The target was shikimate kinase from Flavobacteriaceae: MKIVLIGYMGSGKSSVGNKLAEVLKIPFKDMDAEIEKNEGISISKIFSEKGEIYFRKVENRVLKKILTQSEAFVLATGGGTPCYGDSMDFILEQDDVVTVYLKTPLEVLTMRLFSEKENRPLLTHLKTEEDLNDFIRKHLFERGFYYNQSEMIIDVGSEKIVKTVEKILLKLF

The starting binder was a 114-residue nanobody: QVQLVESGGGLVQVGGSLRLSCVVSGSIFSISNVGWYRQAPGKRREMVADIDPDGYTYYAGSVKGRFTISRDNAKKTSYLQMNNVKPEDTGVYYCRLANGPTYWGQGTQVTVSS

Predicted complex (target, then binder):
């Protein structure tokens, strides 16, 4: 069984994914790390040197390479991973994959991302928290079309990561 | 407007070979991902092979080394070469075309007999 975590940037996919993988005693994989390993350069450099179209092609290829492996794992996707090409459809069509959307409130996403925006190329142009909130709201509305196709939707509140992992485990088993 | 027509299915002996074809009507073939999926009776449809517009290929573990997916953009056709077939390869084989929307063919039956 492969567990694919889906959600907006800042939703906690890596933290939840790592803890979930630990509990299940299976590997944790991160899409950004796998892309960087495949390309030999950082995500930031891929965007600046080769552009977004190139990045989305590589992302799709790395995703398909990972999902066609035989072993079990937890995969944390990037916020855009399900939103381009045939990626979401491909994920949903794999019979050994369970999709989990970490649905995080807009206000929580805004707060987390405002403190981190300098490290995220898609957000560096946003100067105020109000600008960021408005951007996230519109962007999440568009991306929600893909995220809401997930088989499992977990509402993430202010609870601890362990509680979120428990919710996922209860629905899996 | 987009239609996918599979052909080449039928009866094949264990260890034999069969070649499936999927002909696509529509201009989007060359920029689309093409996949082959199969469904055995009482089972879920499963991925067999996938090929992207640039020719990168992916295979299910159960068919790796035995099946080969290819595409001919001029003919708007994808092929699935099935070699050394096994009884578990029996099922209905579907062609999948994806470029934003996803399209499916009607399927072609493959039956592996001893």
């Amino acid at each position: 069984m492969k567990i694919v975590l889906i959600g907006y940037m800042g939703s906690g996919k890596s933290s939840v994914g790592n803890k979930l993988a630990e509990v299940l005693k299976i590997p944790f994989k991160d899409m950004d790390a796998e892309i960087e390993k495949n390309e030999g350069i950082s995500i930031s450099k891929i965007f600046s040197e080769k552009g977004e179209i190139y990045f989305r092609k590589v992302e799709n290829r790395v995703l398909k390479k990972i999902l066609t492996q035989s072993e079990a794992f937890v995969l944390a996707t990037g916020g855009g991973t399900p939103c381009y090409g045939d990626s979401m459809d491909f994920i949903l069509e794999q019979d050994d994959v369970v999709t989990v959307y970490l649905k995080t409130p807009l206000e929580v996403l805004t707060m987390r991302l405002f403190s981190e925006k300098e490290n995220r190329p898609l957000l560096t142009h946003l100067k105020t928290e109000e600008d960021l909130n408005d951007f996230i709201r519109k962007h999440l509305f568009e991306r929600g079309f893909y995220y809401n196709q997930s088989e499992m939707i977990i509402d993430v509140g202010s609870e601890k990561i362990v509680k979120t992992v428990e919710k996922i485990l209860l629905k899996l088993f | 407007q987009v239609q996918l027509v599979e052909s080449g299915g039928g009866l094949v002996q264990v260890g034999g070979s069969l070649r499936l074809s999927c002909v696509v009507s529509g201009s989007i073939f060359s920029i689309s991902n093409v996949g082959w999926y199969r469904q055995a009776p009482g089972k879920r449809r499963e991925m067999v092979a996938d090929i992207d517009p640039d020719g990168y290929t992916y295979y299910a573990g159960s068919v790796k080394g035995r099946f080969t997916i290819s595409r001919d953009n001029a003919k708007k056709t994808s092929y699935l070469q099935m070699n050394n077939v096994k009884p578990e390869d029996t099922g209905v084989y579907y062609c999948r075309l994806a470029n934003g929307p996803t399209y499916w063919g009607q399927g072609t039956q493959v039956t592996v007999s001893s």

The site lay on target helices bearing a basic stretch (K57, R61, K64, K65) along with N60, T68, D89, F90 and E93, and on loops bearing G85, D86, Q94 and D95. The nanobody's CDR2 faced the basic stretch, CDR1 and CDR3 met the acidic patch around D86, and framework residues reached F90, E93 and Q94. Numbering is sequential along each chain and follows no antibody scheme.

All structures and binding outcomes here were computed, and none was measured. Each mutant was made from the running best, initially the starting binder, and compared with it.

## Mutant 1: T102S

T102S, in CDR3, scored far below the starting binder. Threonine had hydrogen-bonded to the target's D89, whereas the serine mutant could not be placed reliably. Serine keeps the hydroxyl, so the missing methyl group may have helped orient it or steady the loop.

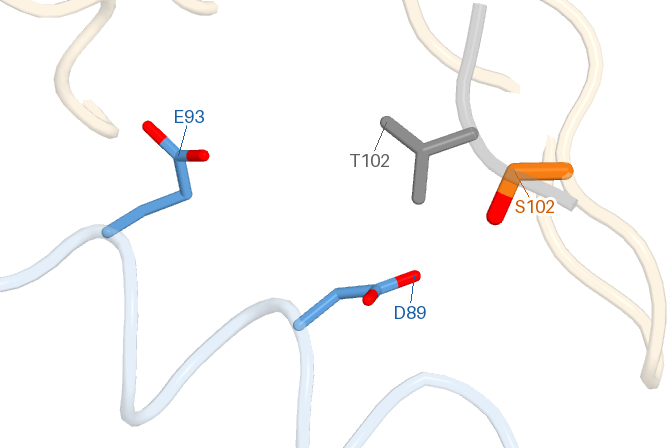
T102S near target D89 and E93, with the old side chain in gray, the new one in orange and target residues in blue. These views use one predicted model apiece and draw its polar contacts as dashes; the text goes by what most predictions agree on, which may be fewer bonds.

## Mutant 2: D52Q

With D52Q in CDR2, the modelled interface deteriorated sharply. The aspartate had formed a salt bridge with the target's R61. Glutamine is longer and neutral, and losing that charge pairing may explain why no dependable binding mode emerged.

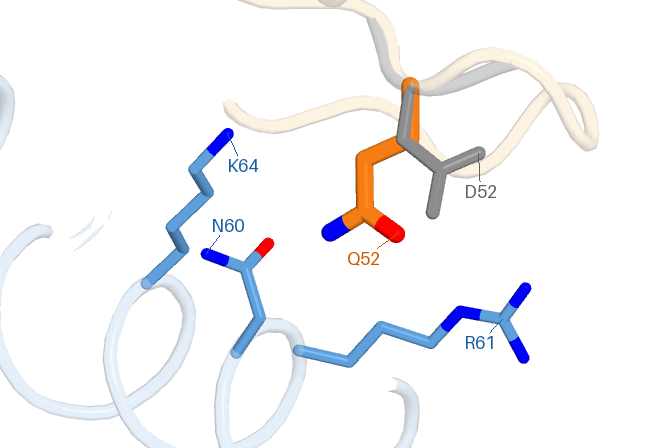
D52Q laid onto the earlier design's pose, with target N60, R61 and K64.

## Mutant 3: G100P

G100P, in CDR3, was expected to enhance affinity greatly and became the running best. Glycine had only grazed the target's G85 and D89, while proline rested against G85. Its ring restricts the backbone, so it plausibly steadied the loop as well as adding contact.

Elsewhere, binder M47 gained packing against target T68. The gain came even though binder R96 moved near the like-charged target K64 and binder Y58 lost its hydrogen bond to the backbone of target R61.

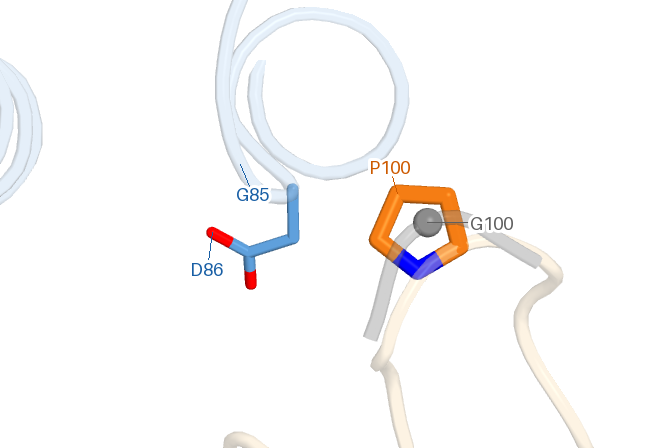
G100P beside target G85 and D86.

## Mutant 4: Y56R

Y56R made the nanobody much less likely to bind, by the model. This CDR2 tyrosine had lain against the target's R61, and the mutant's placement was uncertain. An aromatic ring is a good partner for arginine, whereas another positive charge was probably repelled by this basic surface.

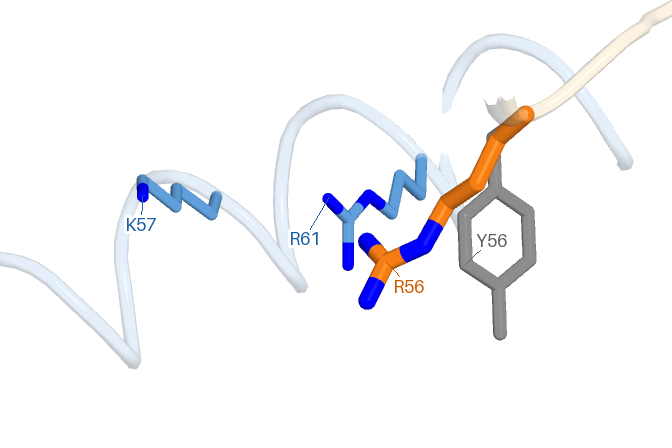
Y56R superimposed on the earlier design's pose, with target K57 and R61.

## Mutant 5: N33D

N33D, in CDR1, was expected to reduce affinity substantially. In the running best, asparagine hydrogen-bonded to the target's K64 and D86 and sat against D86; the mutant yielded no trustworthy complex. An amide can both donate and accept hydrogen bonds. Aspartate might have suited K64, but it lacks the donor and would probably repel D86.

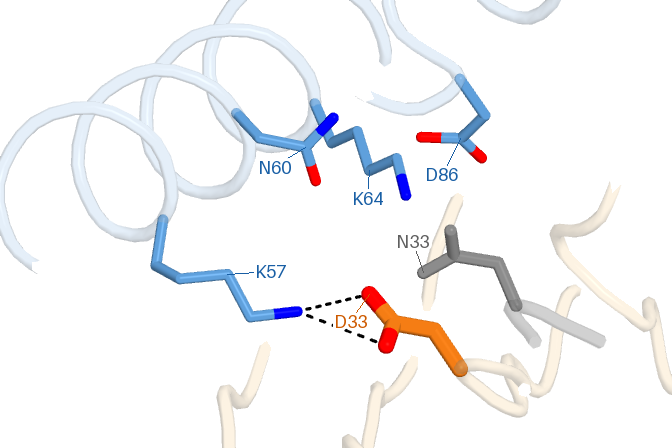
N33D among target K57, N60, K64 and D86.

## Mutant 6: Y58L

Y58L, in CDR2, scored about level with the running best and was not kept. Tyrosine had packed against the target's R61, K64 and K65, and leucine traded R61 for T68. A nonpolar side chain could apparently use the lysines' hydrocarbon stems without being aromatic.

Binder D50 also lost contact with target F90, while binder E46 no longer sat near the like-charged target D95.

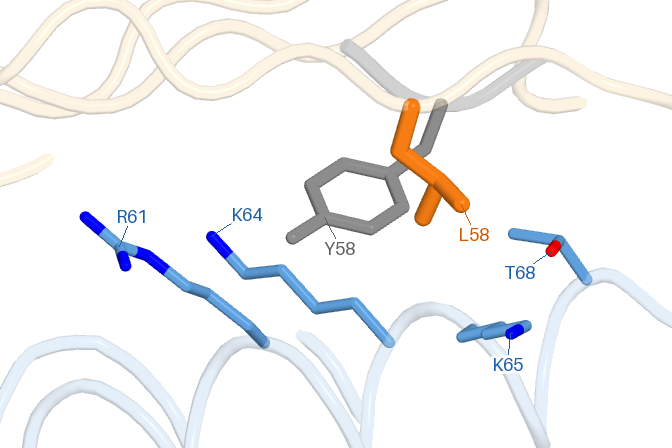
Y58L with target R61, K64, K65 and T68.

## Mutant 7: D52H

The modelled interface deteriorated severely with D52H. The CDR2 salt bridge to target R61 gave way to a complex that could not be predicted with confidence. Histidine, like glutamine, is larger than aspartate and lacks its negative charge, so either size or charge could account for both results.

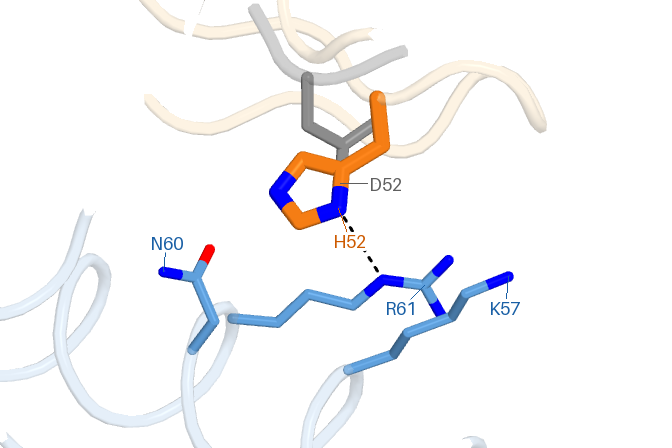
D52H near target K57, N60 and R61.

## Mutant 8: P100V

P100V fell far below the running best in score. The CDR3 proline had leaned on the target's G85, but with valine the nanobody found no convincing position. Since valine is also compact and nonpolar, proline's particular shape or backbone constraint probably mattered more than hydrophobicity.

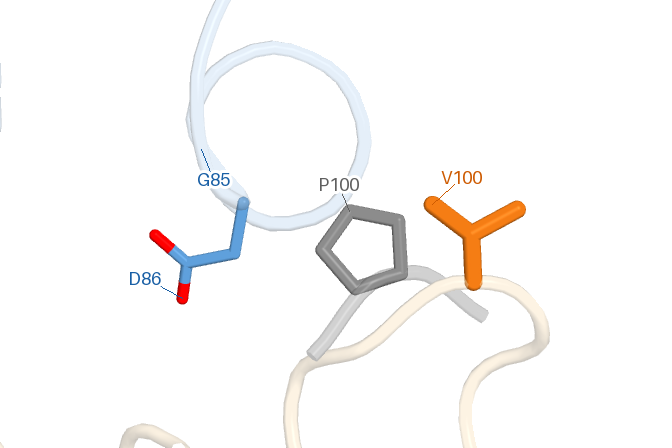
P100V overlaid on the earlier design's pose, with target G85 and D86.

## Mutant 9: Y59T

By the model, the Y59T mutant was far less likely to bind. This CDR2 tyrosine had only brushed the target's T68, yet the threonine mutant had no reliable docked structure. So slight a contact did not explain the result; the ring may have supported the nanobody's own structure.

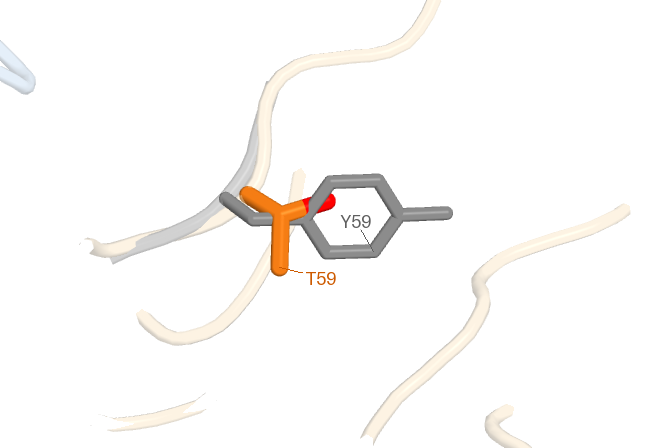
Y59T laid onto the earlier design's pose, with no target residue close enough to be drawn.

## Mutant 10: R96W

A large drop in affinity was predicted for R96W, in CDR3. Arginine had formed salt bridges with the target's D86 and E93 and lain against E93, though it also sat near the positive K64. With tryptophan, the binding arrangement was unresolved. A bulky, neutral ring cannot pair with those acids, which probably outweighed any relief of repulsion from K64.

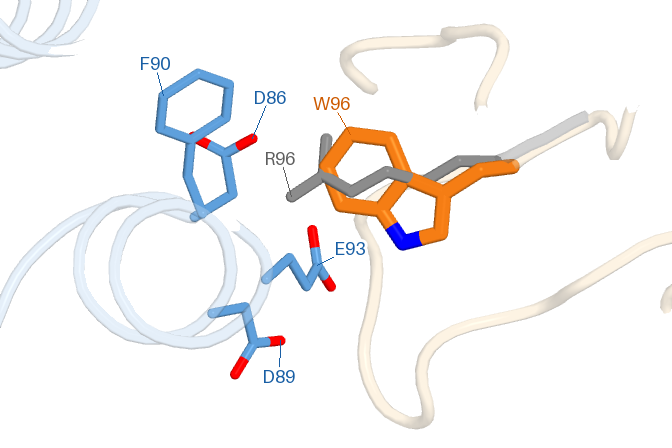
R96W superimposed on the earlier design's pose, with target D86, D89, F90 and E93.

## Mutant 11: Y58F

The modelled interface improved with Y58F, which joined G100P in the running best. Phenylalanine lay against the target's R61, K64 and K65 just as tyrosine had, so the contacts alone did not explain the gain. Tyrosine's hydrogen bond to the target had already gone with G100P, and removing its hydroxyl may have spared the cost of stripping water from an unpaired polar group.

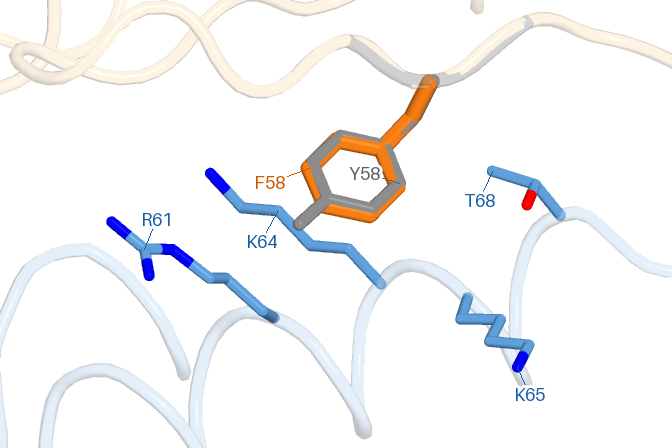
Y58F beside target R61, K64, K65 and T68.

## Mutant 12: Y59G

Y59G was expected to reduce affinity sharply. Tyrosine's glancing contact with target T68 disappeared, and glycine made no consistent contact of its own. Binder D50 left target F90 and binder E46 left target D95, but both shifts had been tolerated with Y58L. As with threonine, a loss of internal support for CDR2 seemed the likelier cause.

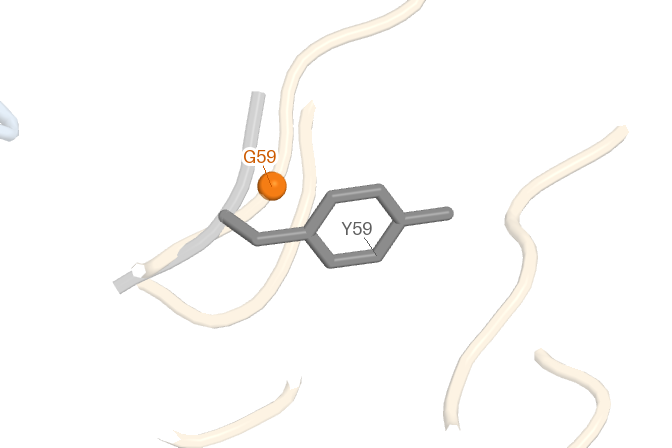
Y59G, with no target residue near enough to be drawn.

## Mutant 13: D54E

D54E, in CDR2, left predicted affinity essentially unchanged and was not carried forward. Glutamate retained aspartate's salt bridges to the target's K57 and R61. Those long, flexible partners could presumably accommodate an extra methylene group while the charge stayed the same.

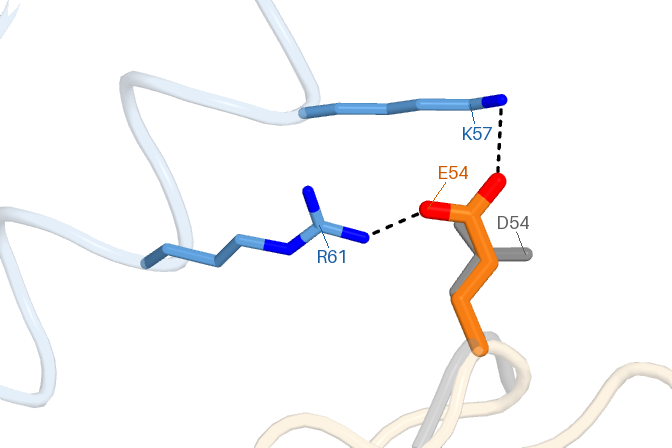
D54E with target K57 and R61.

## Mutant 14: P100N

P100N scored below the running best. In that design, the CDR3 proline rested on both G85 and D86 of the target, whereas asparagine held no lasting contact. Glycine, valine and asparagine had now all fared worse than proline, consistent with a benefit from its rigid ring.

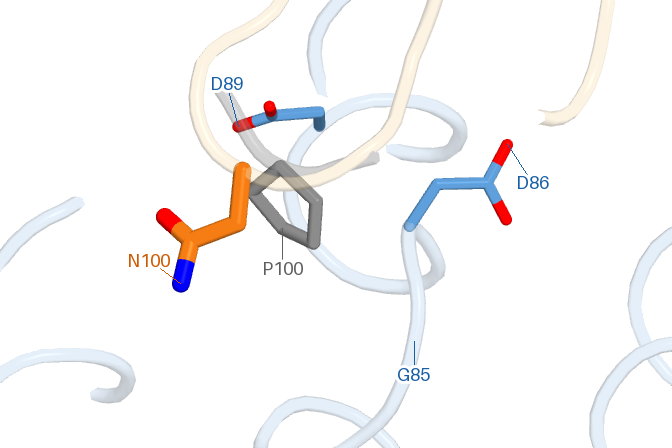
P100N near target G85, D86 and D89.

## Mutant 15: F58S

With F58S, the model made binding much less likely. Phenylalanine had covered the target's R61, K64 and K65, while serine only skimmed K64. The binder's D50 and E46 lost the same neighbors as with Y58L. Because leucine had been tolerated, the loss of nonpolar bulk at this CDR2 position was the more plausible cause.

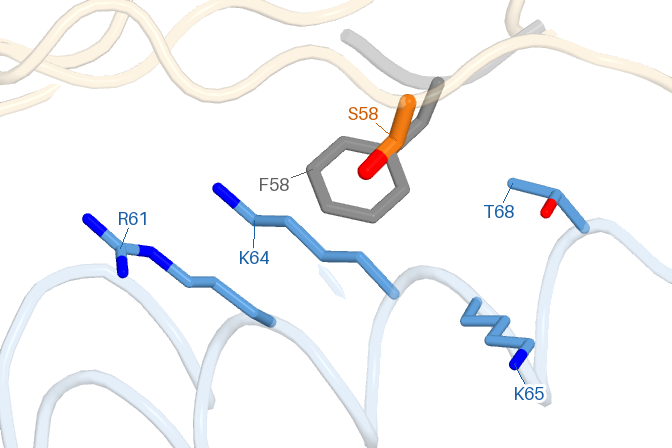
F58S with target R61, K64, K65 and T68.

## The resulting design

The best design overall was Y58F+G100P, which scored far above the starting binder and had a confidently predicted interface.

Its sequence was: QVQLVESGGGLVQVGGSLRLSCVVSGSIFSISNVGWYRQAPGKRREMVADIDPDGYTFYAGSVKGRFTISRDNAKKTSYLQMNNVKPEDTGVYYCRLANPPTYWGQGTQVTVSS

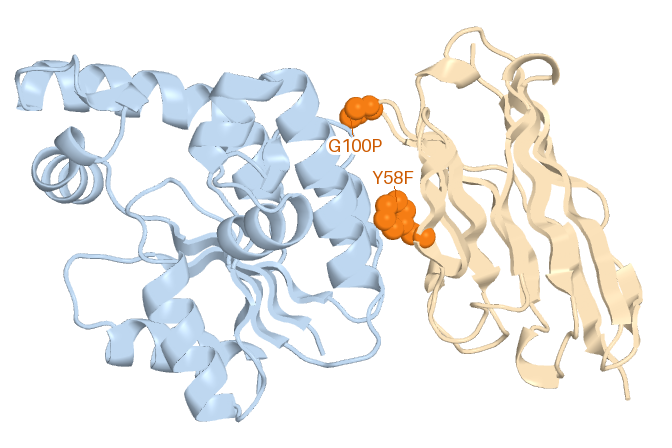
The whole final complex, with the target in pale blue, the binder in pale orange and the side chains that differ from the start as orange spheres.

## What the target wanted

Against the target's basic stretch, the predictions favored acids and nonpolar bulk in CDR2: aspartate at 52, either acid at 54, tyrosine at 56, and a large nonpolar residue at 58, where phenylalanine did best. Against the acidic patch, they favored the binder's N33 amide for D86, R96 for D86 and E93, and T102 for D89, with proline at 100 resting on G85 and D86. They also favored keeping binder Y59, despite its marginal contact.

Other binder residues contributed contacts but were never varied: D50 at target K64 and F90, M47 at T68 and F90, A98 at D86, Y37 and W104 at E93, and R44 at D95.

The predictions argued against removing the charge at binder positions 52 or 96, adding a positive charge at 56 or a negative one at 33, shrinking 58 or 59 to a small residue, and replacing the proline at 100. Even trimming a methyl group at 102 was strongly disfavored.